# Fitting a three-helix minibinder to a sigma factor

The starting design is a 66-residue minibinder whose three helices lie across a largely helical surface of its target, an ECF-subfamily RNA polymerase sigma-70 factor from Sinomicrobium.

Target sequence: MSLLSGFKKGDKKALEHIYLRYYKRVYLLSLHFTGSPPEAEDLVHDIFLRLYRGRDKLSDEVPLEAQLVRIAKFHILDTLKKKKNIYVTGFVSELQTFSDDEDSENGIIYRKKLLRAMEALPAKCKEIFTLYRLEGLTRGEIAAYKNISVKTVENQISKAIRIIRKEVESM

Starting design: MTAEEAVLLLARKFVERGDDGDFDEFEKYMTPEERKYMDEIEARFTALFKKLLRDIDREEGRPPSR

Predicted structure:
Amino acid sequence: MSLLSGFKKGDKKALEHIYLRYYKRVYLLSLHFTGSPPEAEDLVHDIFLRLYRGRDKLSDEVPLEAQLVRIAKFHILDTLKKKKNIYVTGFVSELQTFSDDEDSENGIIYRKKLLRAMEALPAKCKEIFTLYRLEGLTRGEIAAYKNISVKTVENQISKAIRIIRKEVESM
Amino acid sequence: MTAEEAVLLLARKFVERGDDGDFDEFEKYMTPEERKYMDEIEARFTALFKKLLRDIDREEGRPPSR
């Protein structure tokens, strides 16, 4: 019996193997978004509990890791949205910490211009662009998360880039 | 660099690598210090797994394990 087949039948040893194999990935992902080891630990717990509760709906054709990472990303973002808007200043401040492009002074100025320009984005466009550029979701992941077409995601990203370039150039 | 700053940097490296399902490749690029940190949390997550099992048993109406 495959590990996934046993897991779908509720085998707790299969759950243990899956947890031990993947908890590090889920923890690092959760930690990136929360910035808090205690909150990340709670999210790891919630994500694996979600995986177990939904085990009978897991695809046999998609690698388990990819399904788990998708569940994790969506649950983390939903949790942060309920507690705070994902556009909260804390995320913005954390993203500023590790920019180390060519000239740190020029990099800092460009980042401030980018963040200010993002304020000009329409709300839907801003949400999608943030998921894409700041949270690192692929276009396909955004489409699945927002329940919209990949083409719509691409159009919103292109719109966001056009608006941001216009705003940065006017500064 | 503090331990908190180091762990946040590690988490950022993991996400920015665009890890669509390849933690094994990410592990190749971890520094010895980053790897040591991940090894140090293993005991804690083992204990947290036991808590997960208790919560599942409770939802399914099973008595707690000893």

The binder's first helix covers target L28, L29, L31 and H32, and its second sits beside target K24 and R25. The long third helix runs from target Y27, past Y19 and H45, to K12 and Y52. All the structures and binding effects described here are computed, not measured.

Each variant makes three swaps in the current lead, initially the starting design. Residues belong to the binder unless marked as the target's.

## The second helix and its neighbours

The first variant changes D to Y at position 20, F to N at position 23 and E to Y at position 59. D20 has no lasting contact, F23 lies against target K24, R25 and L28, and E59 forms a salt bridge with target R53.

It ranks worse. N23 hydrogen-bonds to target R21 and R25, while Y20 meets target V69 and Y59 rests on target R53. These contacts probably cannot repay the loss of the ring at 23 and the salt bridge.

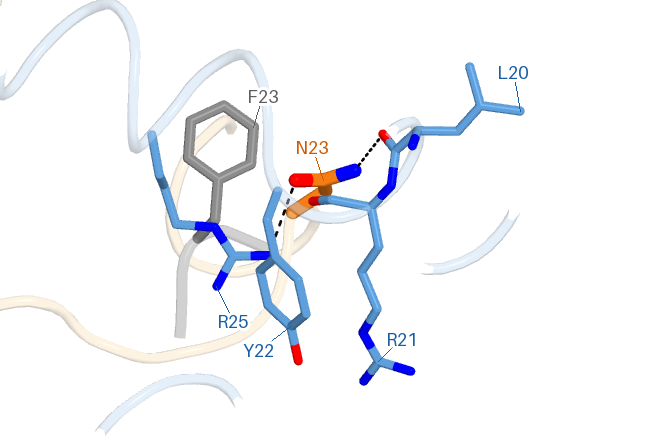
F to N at position 23 near target R21 and R25, with the old side chain overlaid in gray, the new one in orange and target residues in blue. These views use one predicted model apiece and draw its polar contacts as dashes; only those that persist from model to model count as bonds in the text.

Next come L to N at position 8, I to Y at position 41 and D to M at position 55. L8 touches target L31 and G35, I41 leans on target Y27, and D55 hydrogen-bonds to target H45.

This also ranks worse. N8 adds a hydrogen bond to the backbone of target G35, but Y41 only grazes the surface, and M55 trades its hydrogen bond for contact with target L49. A looser third helix may be responsible.

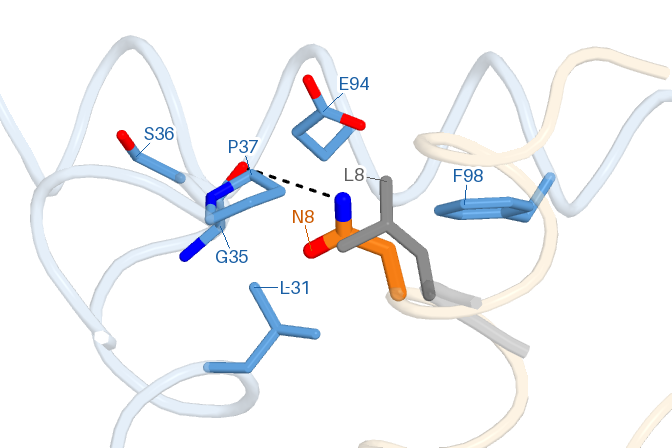
L to N at position 8, with target L31, G35 and P37.

Another variant has F to I at position 14, F to V at position 49 and K to R at position 51. F14 covers target R25 and L28, F49 meets target L15, E16 and Y19, and K51 skims target H45.

The ranking hardly moves, so the starting design stays. I14 and V49 each touch less, but R51 settles against target H45 and L53 reaches target L15 and E16, which may compensate.

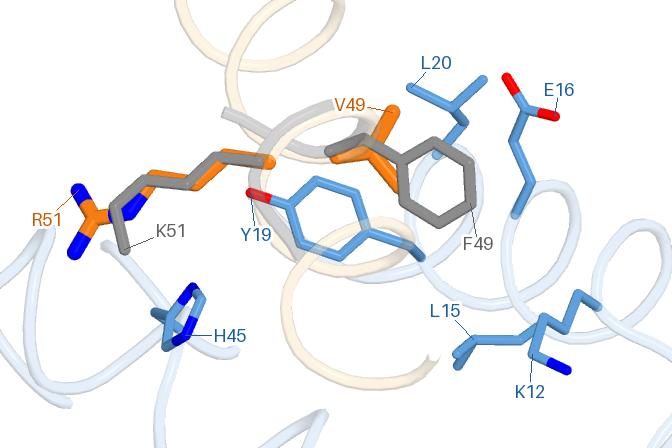
F to V at position 49 and K to R at position 51, with target L15, E16, Y19 and H45.

F to E at position 23 is then combined with F to Y at position 45 and K to Q at position 51. F23 spans target K24, R25 and L28, F45 nestles among target Y19, Y23, Y27, E41 and V44, and K51 brushes target H45.

The result ranks worse, and the binder shifts. Y45 keeps only target Y19 and Y23, E23 hardly reaches the target, and Q51 remains peripheral. Both phenylalanine sites appear to dislike added polarity, though their effects cannot be separated.

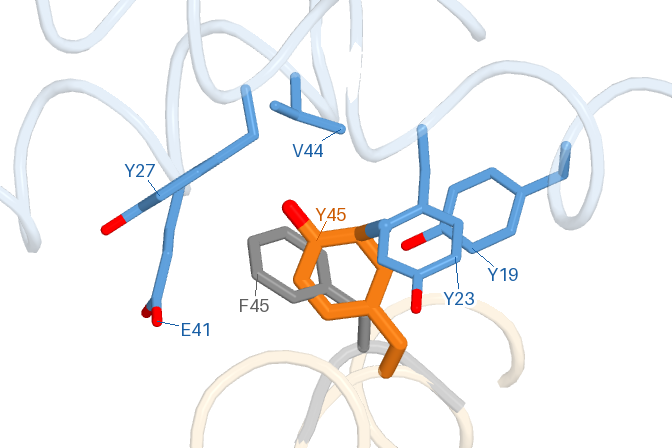
F to Y at position 45, with target Y19, Y23, Y27, E41 and V44.

The next swaps are F to L at position 23, I to F at position 41 and E to D at position 60. F23 covers target K24, R25 and L28, I41 meets target Y27, and E60 links to target K12 and Y52.

This variant ranks worse too. D60 preserves both links, but L23 reaches only target K24. F41 spreads over target Y23, Y27 and E41 while F45 loses target Y27, suggesting that the two rings compete for space.

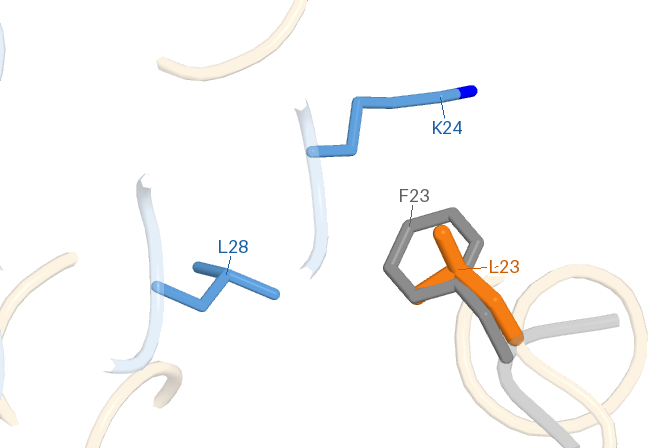
F to L at position 23, overlaid beside target K24 and L28.

## The first helix and the loops

Now the swaps are F to Y at position 14, D to M at position 19 and F to G at position 49. F14 rests on target R25 and L28, D19 has no settled partner, and F49 touches target L15, E16 and Y19.

The variant ranks better and becomes the current lead. Y14 keeps the old contacts, and M19 reaches target L29, plausibly extending the hydrophobic interface. The G49 backbone hydrogen-bonds to target Y19, while L53 takes over target L15 and E16. Removing the ring may let the helix settle differently, but no single swap can be credited.

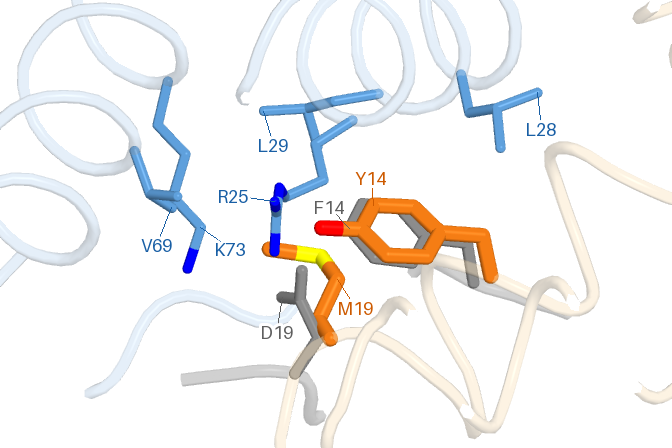
F to Y at position 14 and D to M at position 19, with target R25, L28 and L29.

Onto that lead go V to L at position 7, T to I at position 46 and R to I at position 58. V7 touches target L31, while the other two make no consistent contact.

This ranks better again, and all three swaps carry forward in the current lead. The contacts do not explain why. L7 only skims target Y27, L28 and L31, I46 grazes target L20, I58 stays free, and Y37 loses its hydrogen bond to target Y27.

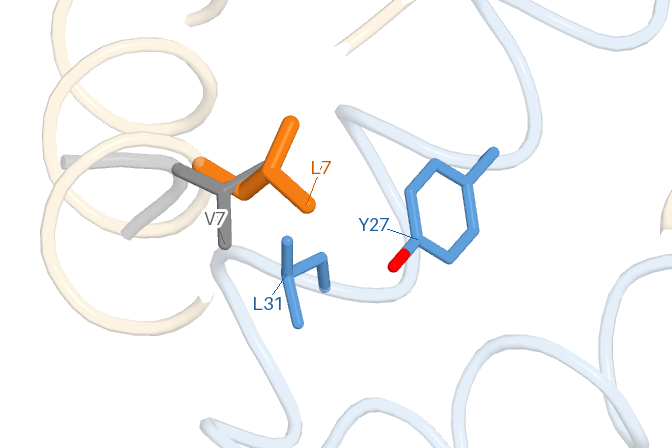
V to L at position 7, with target Y27 and L31.

The following variant carries M to W at position 30, K to R at position 36 and E to A at position 42. Of the old residues, only E42 has even a light contact, with target Y23.

It ranks about level and is not kept. W30 brushes target K24 and L28, R36 finds no partner, and A42 stays marginal. These positions probably lie too far out to contribute much.

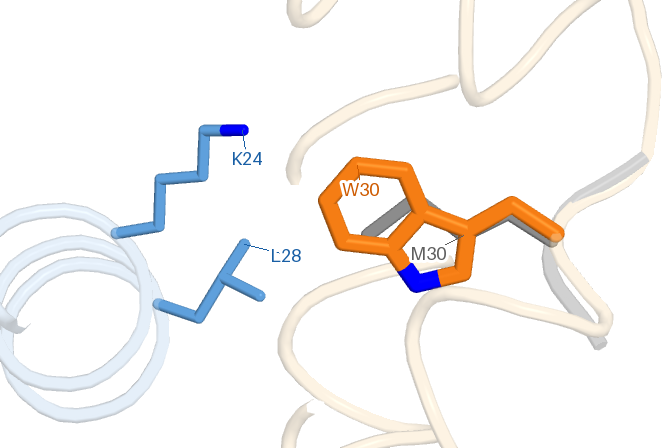
M to W at position 30, overlaid near target K24 and L28.

## Around target Y27 and L28

K to R at position 36 returns, with I to V at position 41 and F to A at position 45. K36 is unengaged, I41 touches target Y27, and the F45 ring contacts target Y23, Y27, E41 and V44.

The combination ranks worse. V41 still reaches target Y27, and A45 retains the backbone hydrogen bond to target Y19, but of the ring's partners only target Y23 remains. R44 and L48 lose contacts too. Alanine likely leaves the site underfilled.

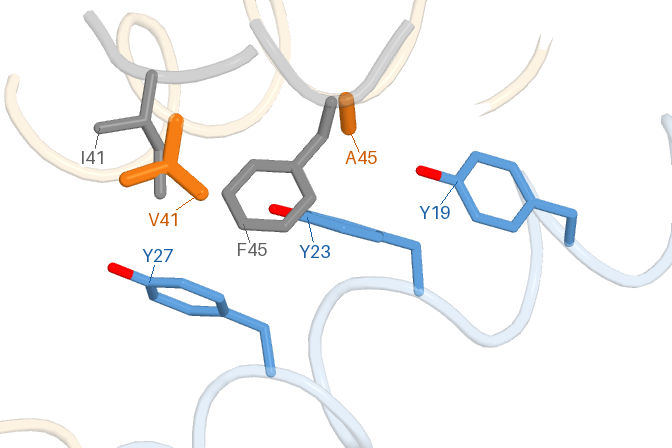
F to A at position 45 and I to V at position 41, overlaid with target Y19, Y23 and Y27.

Next are F to E at position 23, M to W at position 38 and R to A at position 44. F23 lies across target K24, R25 and L28, M38 touches target K24, and R44 leans on target E41.

This one ranks far worse. W38 adds target Y27 and L28, but A44 loses touch and E23 makes only glancing contacts. Glutamate might seem a natural partner for lysine and arginine, yet their long hydrocarbon stems appear to suit a ring here.

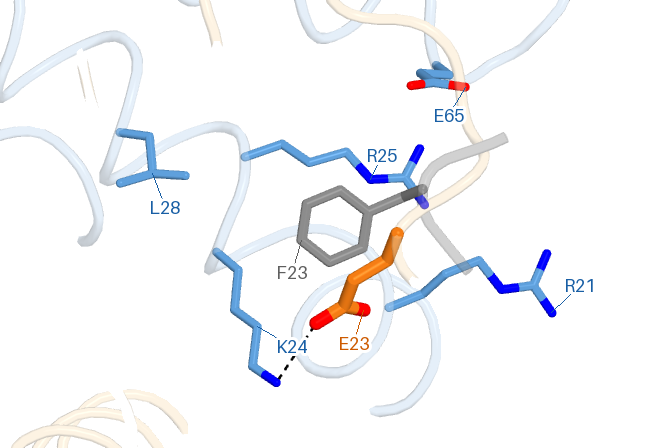
F to E at position 23, with target R21, K24, R25 and L28.

A further variant makes L to V at position 7, A to I at position 11 and M to F at position 19. L7 skims the surface near target L31, A11 tucks against target L28, L31 and H32, and M19 meets target L29.

It ranks far worse. V7 regains target L31, and F19 adds target R25 and K73. However, I11 loses target L28, and E4, L8 and R12 all shed contacts. A branched side chain in alanine's tight space may lever the first helix away.

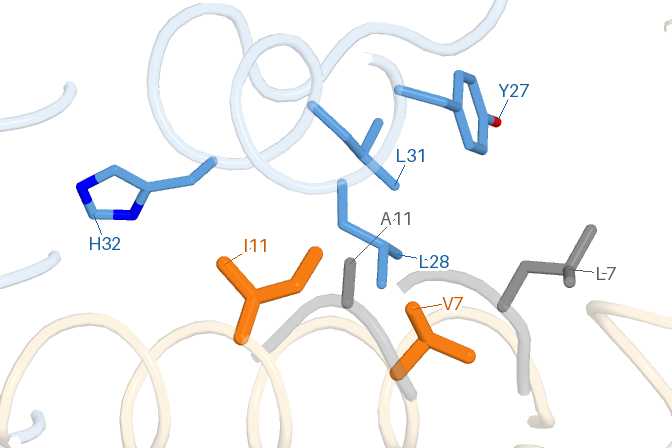
A to I at position 11 and L to V at position 7, with target L28, L31 and H32.

Then come F to M at position 45, L to R at position 53 and R to L at position 62. F45 sits among target Y23, Y27, E41 and V44, L53 touches target L15 and E16, and R62 lies near the similarly positive target K12.

The ranking is essentially unchanged, and the current lead stays. M45 keeps all of phenylalanine's partners, suggesting that a long, flexible nonpolar chain can stand in for the ring. R53 forms a salt bridge with target E16 and L62 removes a like-charge pairing, with no evident net gain.

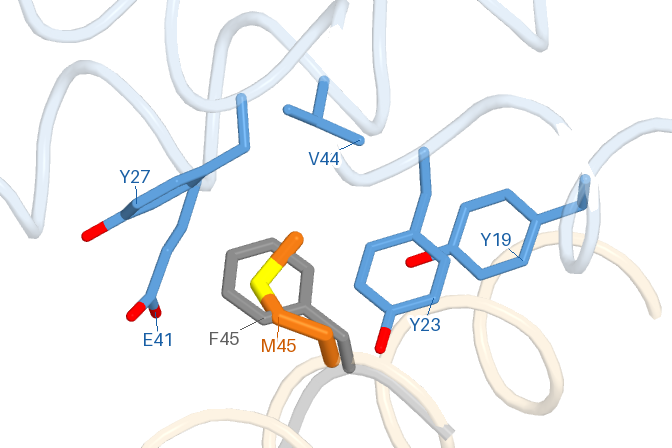
F to M at position 45, with target Y19, Y23, Y27, E41 and V44.

Another set is E to Q at position 27, F to V at position 45 and D to N at position 55. E27 forms a salt bridge with target K24, F45 reaches from target Y23 to V44, and D55 hydrogen-bonds to target H45.

Together they rank far worse. Neither amide holds its predecessor's contact, and V45 loses target Y27, E41 and V44. Like alanine, valine seems too short, and the missing polar links may add to the cost.

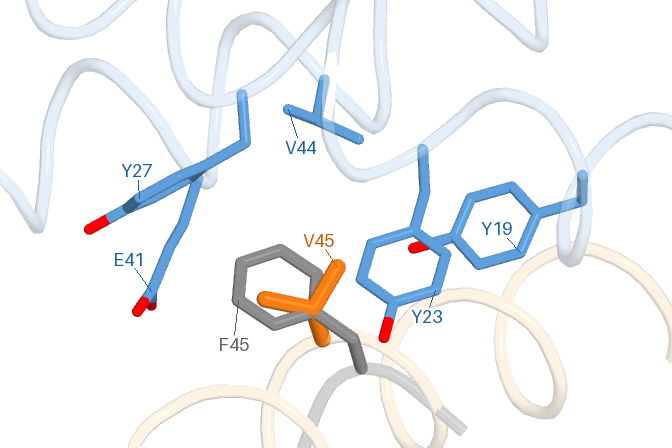
F to V at position 45, with target Y19, Y23, Y27, E41 and V44.

## Along the third helix

L to F at position 7 is joined by G to D at position 49 and D to P at position 55. L7 lightly touches target Y27, L28 and L31, while G49 and D55 hydrogen-bond to target Y19 and H45, respectively.

The variant ranks far worse, with the binder displaced. F7 contacts target L31, but both hydrogen bonds disappear. Proline probably distorts the helix, and aspartate may be unwelcome near the acidic target E16.

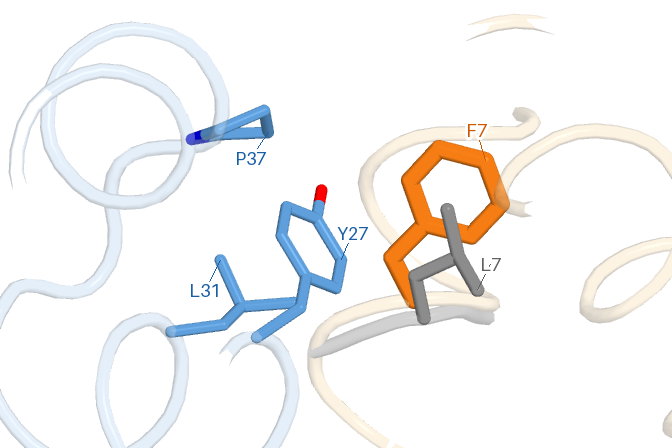
L to F at position 7, overlaid with target Y27, L31 and P37.

The next variant has F to I at position 26, I to A at position 41 and E to R at position 42. F26 grazes target L28, I41 rests on target Y27, and E42 brushes target Y23.

It too ranks far worse. I26 and A41 make no lasting contact, and R42 remains marginal. Uncovering target Y27 is one likely cost. The distant R12 and M19 also lose contacts, hinting that the binder's own helices have rearranged.

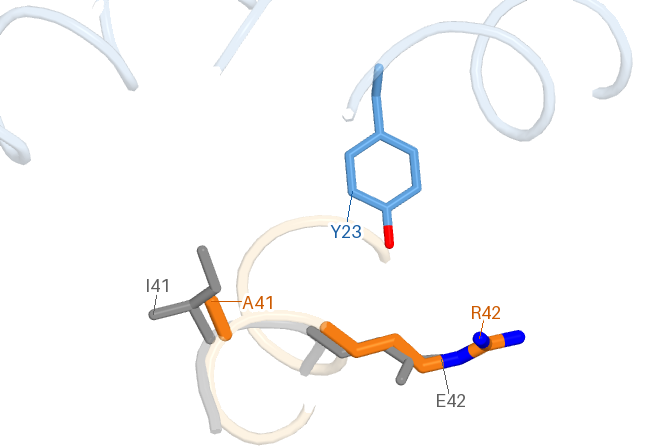
E to R at position 42 and I to A at position 41, overlaid beside target Y23.

Now the swaps are L to M at position 7, L to Y at position 53 and E to W at position 60. L7 sits loosely near target Y27, L53 meets target L15 and E16, and E60 both touches and hydrogen-bonds to target Y52.

This ranks worse. M7 settles on target Y27, and Y53 keeps leucine's partners. W60 still touches target Y52 but lacks the hydrogen bond, which may account for some of the decline.

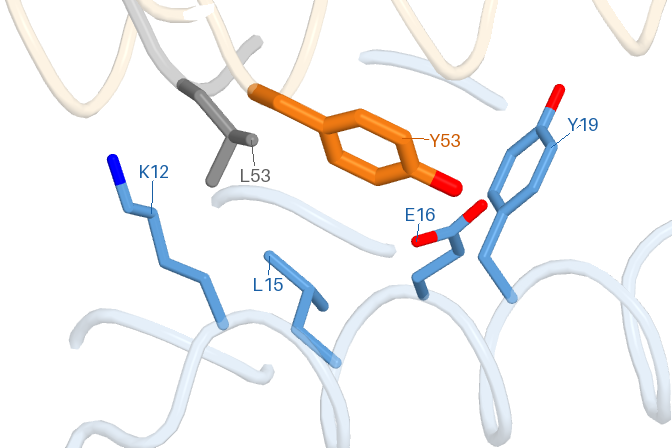
L to Y at position 53, with target K12, L15, E16 and Y19.

## The flanks and centre of the interface

E to L at position 4 comes with Y to L at position 14 and M to Y at position 19. E4 touches target P37, Y14 covers target R25 and L28, and M19 reaches target L29.

The result ranks worse. Both leucines keep the old partners, but Y19 leaves target L29, A11 loses target L31, and R12 loses target H32. The first helix and its loop seem less well seated.

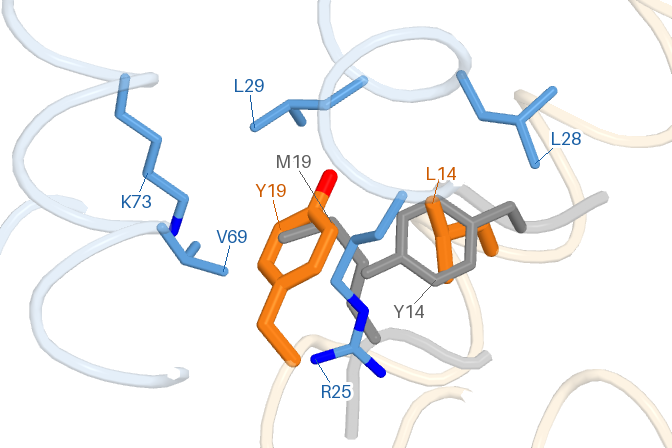
Y to L at position 14 and M to Y at position 19, with target R25, L28 and L29.

Another variant makes R to S at position 12, M to Y at position 38 and R to Q at position 62. R12 lies against target H32, M38 touches target K24, and R62 is close to target K12.

It ranks far worse. S12 scarcely reaches target H32, Y38 keeps target K24, and Q62 has no partner. Serine's short reach or a rigid ring at 38 could matter, though these modest contact changes do not explain so large a drop.

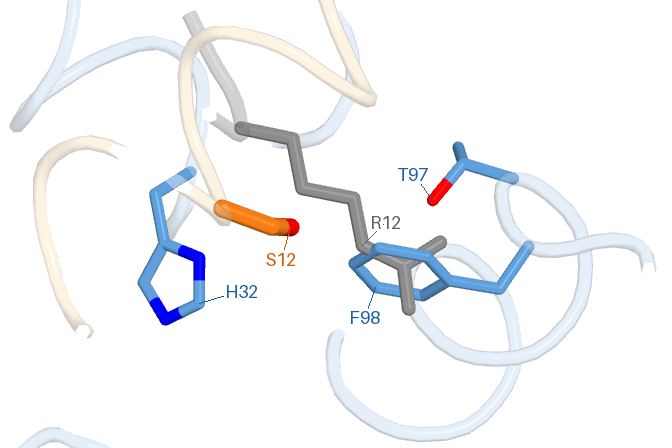
R to S at position 12, with target H32, T97 and F98.

F to M at position 45 is then paired with I to R at position 58 and R to L at position 62. F45 contacts target Y23, Y27, E41 and V44, I58 is unengaged, and R62 neighbours target K12.

The variant ranks about the same and is not adopted. M45 again reproduces the ring's contacts, while R58 and L62 stay clear of the target. Reach and nonpolar character appear to matter more at 45 than aromaticity.

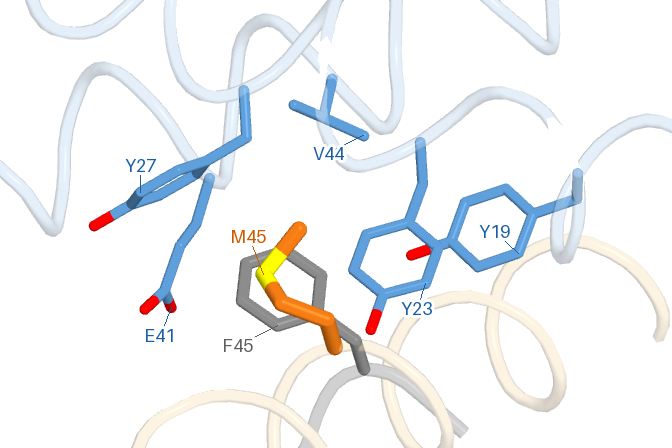
F to M at position 45, among target Y19, Y23, Y27, E41 and V44.

## The whole interface

The best design overall differs from the start by carrying L7, Y14, M19, I46, G49 and I58. It ranks far better than the starting design, and its interface is predicted with confidence.

Final design: MTAEEALLLLARKYVERGMDGDFDEFEKYMTPEERKYMDEIEARFIALGKKLLRDIDIEEGRPPSR

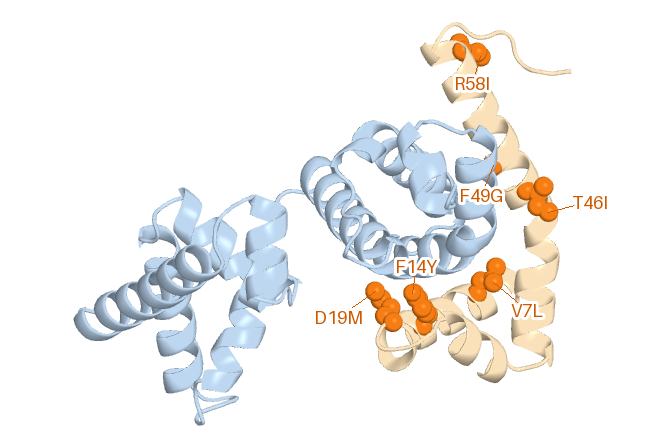
The final complex, with the target in pale blue, the binder in pale orange and side chains that differ from the start as orange spheres.

Because swaps always come in groups, the preferences of single positions are inferences. The predictions most consistently favor two hydrophobic anchors: phenylalanine at 23, across target K24, R25 and L28, and phenylalanine or methionine at 45, reaching target Y23, Y27, E41 and V44. Nearby, they favor the moderate bulk of M38 and I41 over aromatic rings.

Around target L28, L29 and H32, the favored arrangement is a small A11, a long R12, an aromatic residue at 14 and a flexible, nonpolar M19. Along the third helix, L48, L52, L53 and I56 supply the modelled nonpolar contact, and position 49 can be as small as glycine. The predictions also favor keeping the acidic E27, D55 and E60 opposite target K24, H45 and Y52.

The changes to avoid, by these predictions, are smaller or polar residues at 23, short side chains or tyrosine at 45, trimming 41, adding bulk at 11, 38 or 41, and putting aspartate at 49 or proline at 55. Extra contacts elsewhere do not appear to make up for a poorly filled anchor site.